Student: Which residue stands out at this site?

Tutor: A glutamine on one of the target's helices, hydrogen-bonded to the backbone of the antibody's light CDR3. The target is a VapC family toxin from a Candidatus Pacearchaeota archaeon. All structures and outcomes here are computed predictions, not assay results.

Student: The target sequence is: MEDSVCLDTDILIDLLRNKQEVVKWINENQEKVTLATTIINVFELYCGIYNYEFPEKKIEAVEELLSTLIILDLSLDIVQNASKEYGKLRKEGQLIGNEDLLIGATAFSAGFVLKTNNKKHFERIKGLKLI

Our starting antibody Fv, numbered sequentially along each chain, is: VH: QVQLQESGAELVRPGASVKLSCKASGYTFTSPGINWVKQRPGQGLEWIGNIYPDDGITNYNQKFKDKATLTVDKSSNTAYIQLSSPTSEDSAVYYCTRFGSRVEYWGQGTTLTVSA VL: DIQLTQSPALMSASPGEKVTMTCSASSSIQPSYWYQQKPRSSPKPWIYLTSNLASGVPARFSGSGSGTSYSLTISSMEAEDAATYYCQQRGIFLFTFGGGTKLELK

Predicted starting complex, target first:
Amino acid sequence: MEDSVCLDTDILIDLLRNKQEVVKWINENQEKVTLATTIINVFELYCGIYNYEFPEKKIEAVEELLSTLIILDLSLDIVQNASKEYGKLRKEGQLIGNEDLLIGATAFSAGFVLKTNNKKHFERIKGLKLI
Amino acid sequence: QVQLQESGAELVRPGASVKLSCKASGYTFTSPGINWVKQRPGQGLEWIGNIYPDDGITNYNQKFKDKATLTVDKSSNTAYIQLSSPTSEDSAVYYCTRFGSRVEYWGQGTTLTVSA
Amino acid sequence: DIQLTQSPALMSASPGEKVTMTCSASSSIQPSYWYQQKPRSSPKPWIYLTSNLASGVPARFSGSGSGTSYSLTISSMEAEDAATYYCQQRGIFLFTFGGGTKLELK
């Protein structure tokens, strides 16, 4: 088991919805691994909330969850490396969404394994480990 | 404004079960977990556990797993902690709280005294 | 189990002195939280997500740290800063407090 795990947006949403597979994984691992998410994942969560009719009901739950995670920031180096990967993937006809690219680059730069249900997109990012 | 109002001070005999309450007001009693924290006189803070009002799911500190039972009554927006077989070690202030990042709420605390 | 050790357990400072207290974990921890507590009061959120000041906290306070070591610093002690300070670690389903540092006015 990797010591540092970054949770992608879909995993965070599964946690907020109390999906049993993810809850079980957290219970088995939360004392063994360092858990993080990226500032881009935080952006995606809030975007999802503010598109709902009832955003106030969800904000406090999201802030409770985020209060338990390391939040990995962007940097100039991360953005530059993500931009280089963008160019490579564009030339190969293999583009992924800009947010996914930034998420993957941030997790990779911090030495984190990314936990996601969207492995097909993230596997295009060279060197990023997935679970 | 969100407030967590805890029940008043309790004096109990050893062995008699006790139930403390925490009533939420100023919003719908939903989603975030209600946490319970113990503080013995002159001592530090200990997390007991939490309960999520929407589905009743609980998480416990292993130290308190056989001591505390957390429940909620959604119709009254009230969370409860029940302490089984109290001893003098259970004499403490019990806080209810909703942990957060930028916004966090704490009750005023309930003093429980278990007479020797 | 994750244990948090705060150091020192008790300290004194004169007005104007720089104060630093530490919180050490037995293993790598999540973001740290700090609480201020005065007698007969509930704990007050003081620092969240390691380095962010809670609302109303004076700018002379700061938080820092990573991995297993975290600190709270007061750049210039004031009388109102005398209190007990607790650090906290949060997991998703598990929360742990440190034993506290009592800061007294000298």

How do they meet?

Tutor: That glutamine is target Gln30. Beside it, light Ile92 and Phe93 cover a hydrophobic patch around target Ile26, while the heavy chain faces target Glu60, Glu63 and Glu64.

Student: What does heavy Arg98Asn + light Ser28Gln do?

Tutor: Predicted affinity falls sharply. Heavy Arg98 forms a salt bridge with target Glu60, which neutral asparagine cannot keep, while light Ser28 only grazes target Thr34. The variant has no reliable pose, so blaming the bridge is an inference.

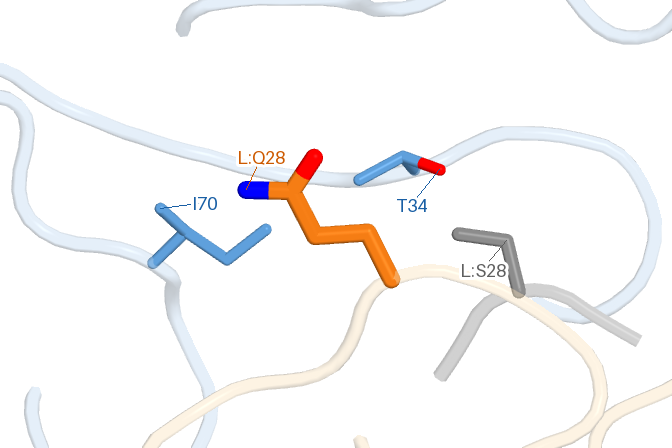
Light Ser28Gln near target Thr34 and Ile70, with the old side chain gray, the new one orange and target residues blue. Dashes in these pictures mark polar contacts in a single prediction; only those that persist from model to model count as bonds in the text.

Student: And light Gln30Glu + Arg90Asp?

Tutor: It is expected to be a much weaker binder. Light Gln30 skims target residues 33 to 35 and 68 to 70. Light Arg90 hydrogen-bonds to target Ser67 and rests against Ser67 and Thr68. The new contacts are uncertain, but added negative charge may suit this acidic target poorly.

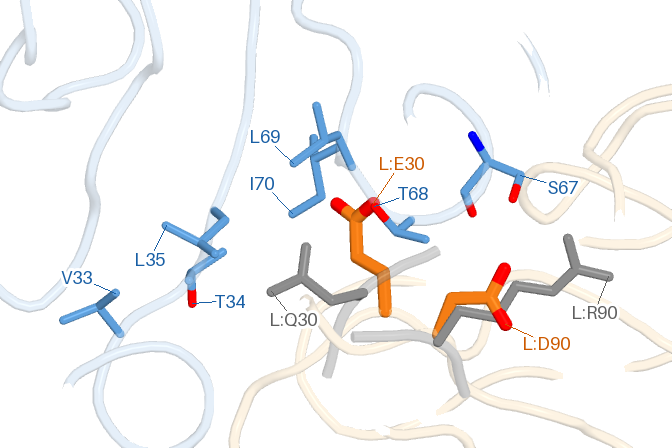
Light Gln30Glu + Arg90Asp laid onto the earlier pose, near target Thr34, Ser67 and Thr68.

Student: How about heavy Tyr52Glu + Tyr105Ala?

Tutor: That underperforms badly in silico. Heavy Tyr52 lies against target Glu64, and heavy Tyr105 brushes target Glu60. A glutamate facing Glu64 could be repelled, though no dependable pose emerges to show it.

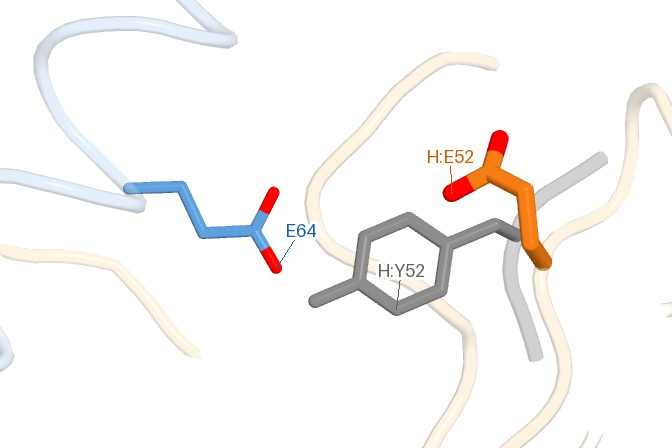
Heavy Tyr52Glu beside target Glu64.

Student: What about light Arg90Ile + Leu94Arg?

Tutor: By the model, it is far less likely to bind. Isoleucine cannot offer arginine's hydrogen bond to target Ser67. Light Leu94 rests on target Glu31, where an arginine might seem welcome, but the variant's placement is unresolved and the two effects cannot be separated.

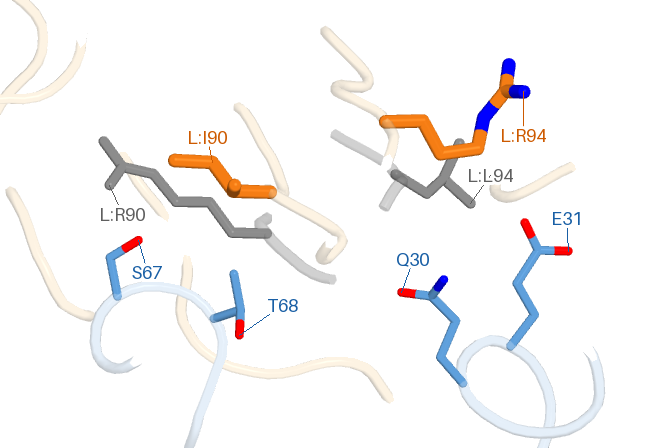
Light Arg90Ile + Leu94Arg near target Gln30, Glu31, Ser67 and Thr68.

Student: What happens with heavy Arg102Lys alone?

Tutor: Predicted affinity is about unchanged, so the starting design remains the incumbent, our best so far. The arginine hydrogen-bonds to target Tyr46 and forms a salt bridge with Glu63. Lysine makes no lasting contact, while heavy Thr30 gains packing on target Lys57. The arginine's bonds therefore look dispensable, or compensated.

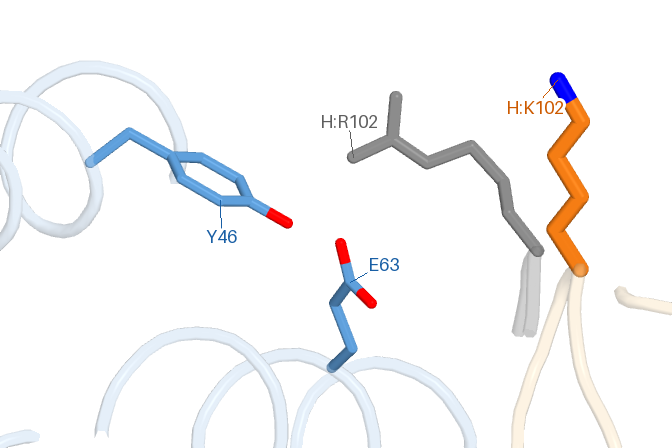
Heavy Arg102Lys near target Tyr46 and Glu63.

Student: How does light Leu49Val + Arg90Ser fare?

Tutor: It is predicted to destabilize the complex severely. Light Leu49 has only glancing contact with target Leu66, Ser67 and Leu69. Both replacements are shorter, and serine probably cannot cover target Ser67 and Thr68 as arginine does, though the variant cannot be placed with confidence.

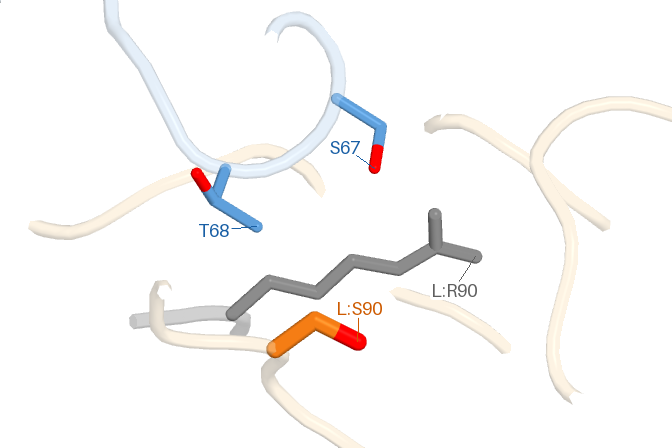
Light Arg90Ser near target Ser67 and Thr68.

Student: And heavy Tyr52Glu + light Ile92Met?

Tutor: Predicted affinity drops steeply. Light Ile92 nestles among target Ile26, Leu35, Leu65 and Leu69, with its backbone bonded to target Gln30. Flexible methionine may fit less snugly, but there is no trustworthy pose, and the glutamate near target Glu64 could account for the loss instead.

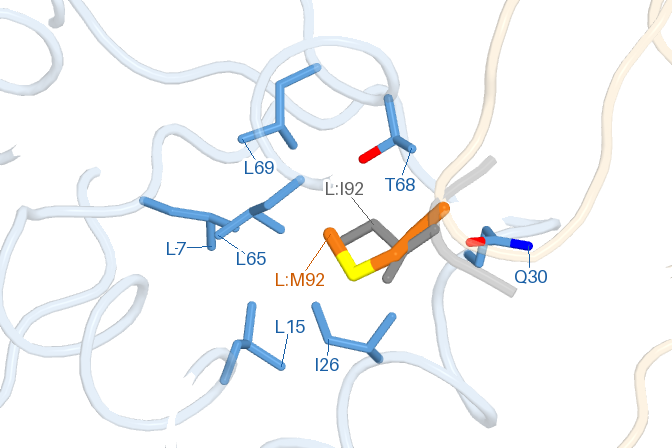
Light Ile92Met among target Leu15, Ile26, Leu65 and Leu69.

Student: What of heavy Asn59Gly + light Arg90Lys?

Tutor: It underperforms in silico, clearly but less than the earlier variants at light 90. Heavy Asn59 hardly meets target Asn27. Lysine keeps arginine's charge and much of its reach toward target Ser67, which may soften the loss. That is tentative, since the accompanying mutations differ and the pose is uncertain.

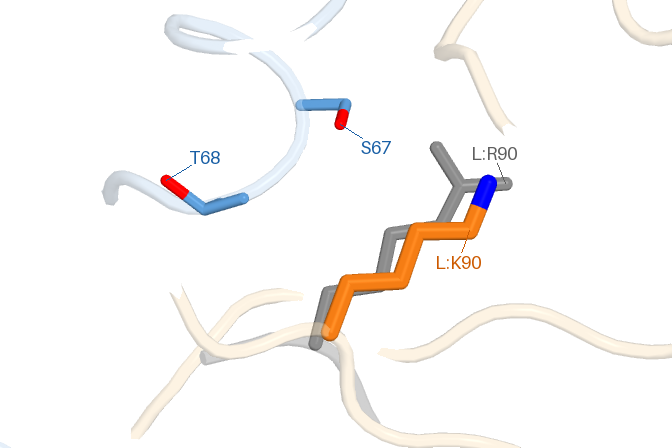
Light Arg90Lys near target Ser67 and Thr68.

Student: Next, heavy Val103Ile + light Gln30Glu?

Tutor: A weaker binder is expected. Heavy Val103 has no consistent contact with the target, which casts suspicion on the light-chain glutamate, though no firm pose supports that.

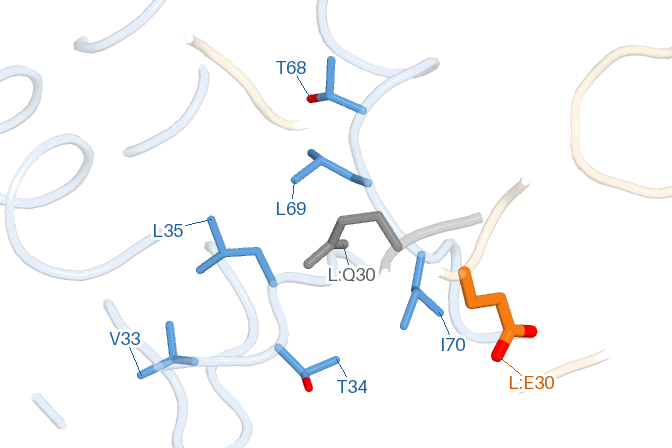
Light Gln30Glu near target Val33, Thr34, Leu35 and Ile70.

Student: And light Gln30Glu by itself?

Tutor: Predicted affinity falls, so this mutation is enough to cause a loss. Its contacts are unresolved, but glutamate keeps glutamine's shape while adding a charge, plausibly costly beside target Val33, Leu35, Leu69 and Ile70. The larger fall in the second trial suggests that light Arg90Asp adds its own penalty.

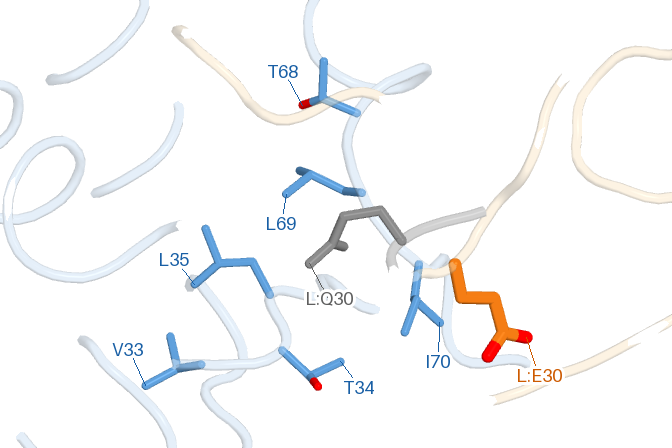
Light Gln30Glu beside target Val33, Leu35, Leu69 and Ile70.

Student: What does light Gln30Glu + Arg90Glu give?

Tutor: A design much less likely to bind, by the model, and without a settled pose. It does worse than light Gln30Glu alone, so swapping the arginine on target Ser67 and Thr68 for an acid again appears costly, perhaps because target Glu64 is nearby.

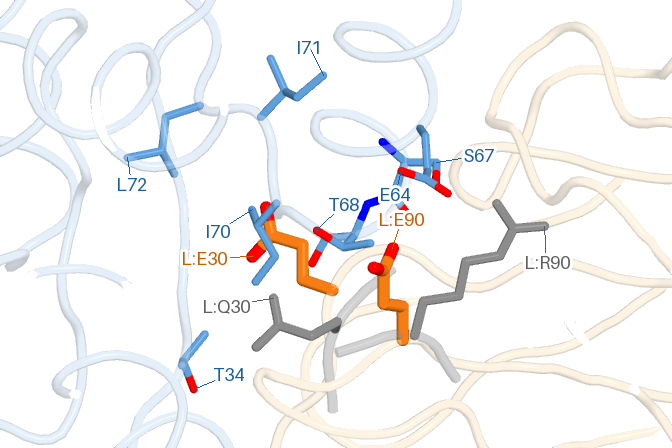
Light Gln30Glu + Arg90Glu laid onto the earlier pose, near target Thr34, Glu64, Ser67 and Thr68.

Student: And heavy Pro32Ser + light Gln30Glu?

Tutor: It underperforms heavily in silico, again beyond light Gln30Glu alone. Heavy Pro32 presses against target Glu60 and Glu64. Serine may give up both that packing and proline's stiffening of the loop, although the new arrangement is unclear.

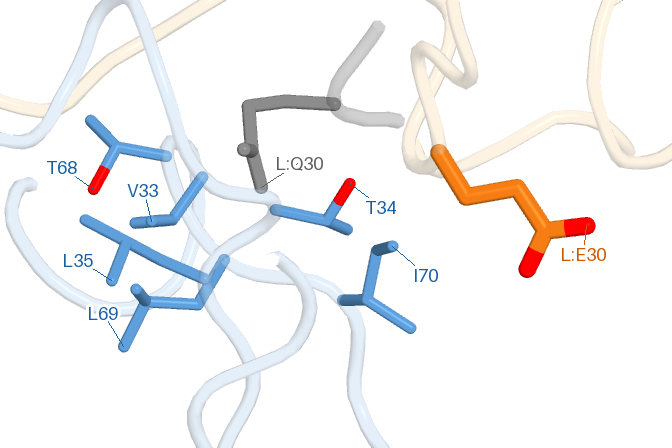
Light Gln30Glu near target Thr34, Thr68, Leu69 and Ile70.

Student: How about light Ile29Arg + Gly91Thr?

Tutor: Predicted affinity rises, and this becomes the incumbent. Light Ile29 only grazes target Ile70, whereas arginine packs against it and makes a backbone hydrogen bond with target Thr34. Light Gly91 scarcely reaches target Gln30 and Thr68, whereas threonine rests on Gln30 and hydrogen-bonds to it. Light Leu49 also settles onto target Ser67, and light Leu94 onto target Gln30. Both mutations firm up marginal contacts, so neither gets sole credit.

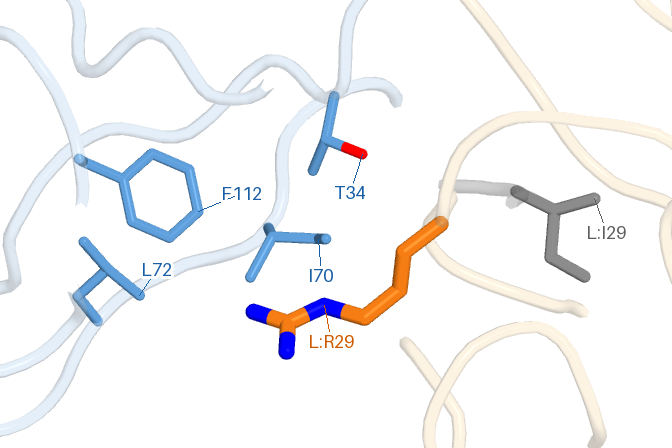
Light Ile29Arg near target Thr34, Ile70, Leu72 and Phe112.

Student: From there, what does light Thr91Leu do?

Tutor: It outperforms the incumbent in silico and replaces it. Leucine gives up threonine's hydrogen bond but spreads across target Gln30 and Glu31. Light Ser28 gains a hydrogen bond to the backbone of target Val33, while light Ile92 loses its packing on target Leu35, and light Leu94 on target Gln30. I infer that covering the carbon stems of polar side chains is worth more here than threonine's bond.

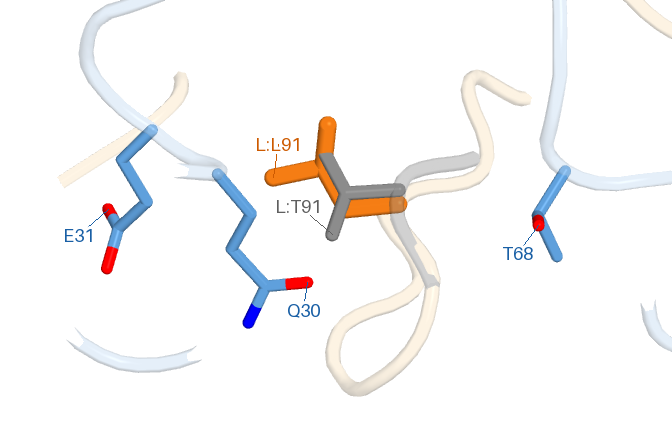
Light Thr91Leu near target Gln30, Glu31 and Thr68.

Student: And heavy Phe29Asp + light Phe95Arg on top of that?

Tutor: The pair is predicted to stabilize the complex, and both carry forward. Heavy Phe29 has no persistent target contact, while aspartate hydrogen-bonds to the backbone of target Glu60, despite their like charges. Light Phe95 packs on target Thr68, while arginine only brushes Glu64 and Thr68.

Elsewhere, heavy Phe99 comes to lie on target Glu63, Glu64 and Ser67. Heavy Tyr52 leaves target Glu64, and the hydrogen bonds from light Ser28 to target Val33 and light Arg90 to target Ser67 disappear. The gain may come from this broader resettling, and neither mutation is tested alone.

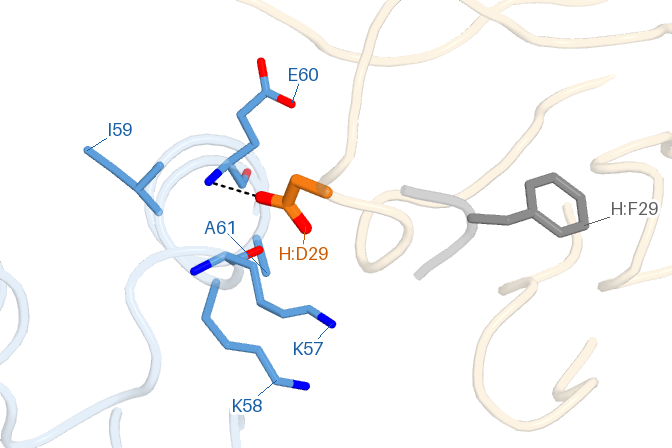
Heavy Phe29Asp near target Lys57, Glu60 and Ala61, with the old binder laid onto the new pose.

Student: What about heavy Gly33Ser + light Arg95Asn?

Tutor: It performs about the same in silico, so the incumbent stays. Serine keeps glycine's backbone hydrogen bond to target Glu64 and adds a side-chain one, while asparagine loses arginine's faint contacts. Light Arg90 regains its bond and packing with target Ser67, and light Leu94 slips off target Gln30. Extra hydrogen bonds need not raise predicted affinity.

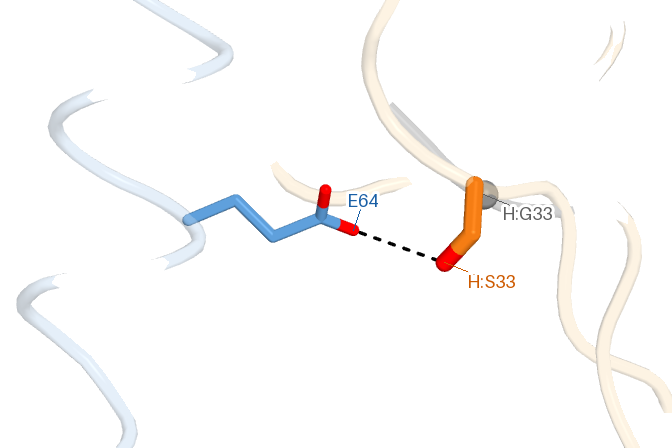
Heavy Gly33Ser beside target Glu64.

Student: So which design is best overall?

Tutor: The one with heavy Phe29Asp + light Ile29Arg + light Gly91Leu + light Phe95Arg. It is expected to be a much stronger binder than the start, and its interface is modelled with confidence.

Its sequence is: VH: QVQLQESGAELVRPGASVKLSCKASGYTDTSPGINWVKQRPGQGLEWIGNIYPDDGITNYNQKFKDKATLTVDKSSNTAYIQLSSPTSEDSAVYYCTRFGSRVEYWGQGTTLTVSA VL: DIQLTQSPALMSASPGEKVTMTCSASSSRQPSYWYQQKPRSSPKPWIYLTSNLASGVPARFSGSGSGTSYSLTISSMEAEDAATYYCQQRLIFLRTFGGGTKLELK

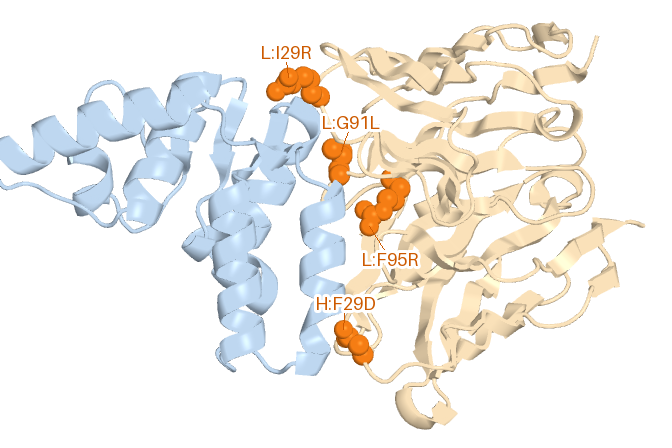
The whole final complex, with the target pale blue, the binder pale orange and side chains that differ from the start as orange spheres.

Student: What does this target want from a binder?

Tutor: The predictions favor hydrophobic side chains at light 91 to 94. Leucines at 91 and 94 cover target Gln30 and Glu31, while Ile92 and Phe93 together cover target Leu15, Val23, Ile26, Leu65 and Leu69 and bond to target Gln30 through their backbones. Nearby, the favored design has light Arg29 on target Thr34, Pro31 on target residues 68 to 70, and Tyr33 on target Ser67. Light 90 seems to need arginine's length and charge more than its hydrogen bond, though it is never changed alone.

Along the acidic helix, the predictions favor keeping heavy Arg98 paired with target Glu60, with heavy Pro32 and Phe99 supplying packing and heavy 33 a backbone bond to target Glu64. Heavy 102 tolerates lysine. They argue against glutamate at light 30, acids at light 90 and, less certainly, glutamate at heavy 52. Negative charge has to be judged by position, since the best design includes heavy Asp29, bonded to the target's backbone.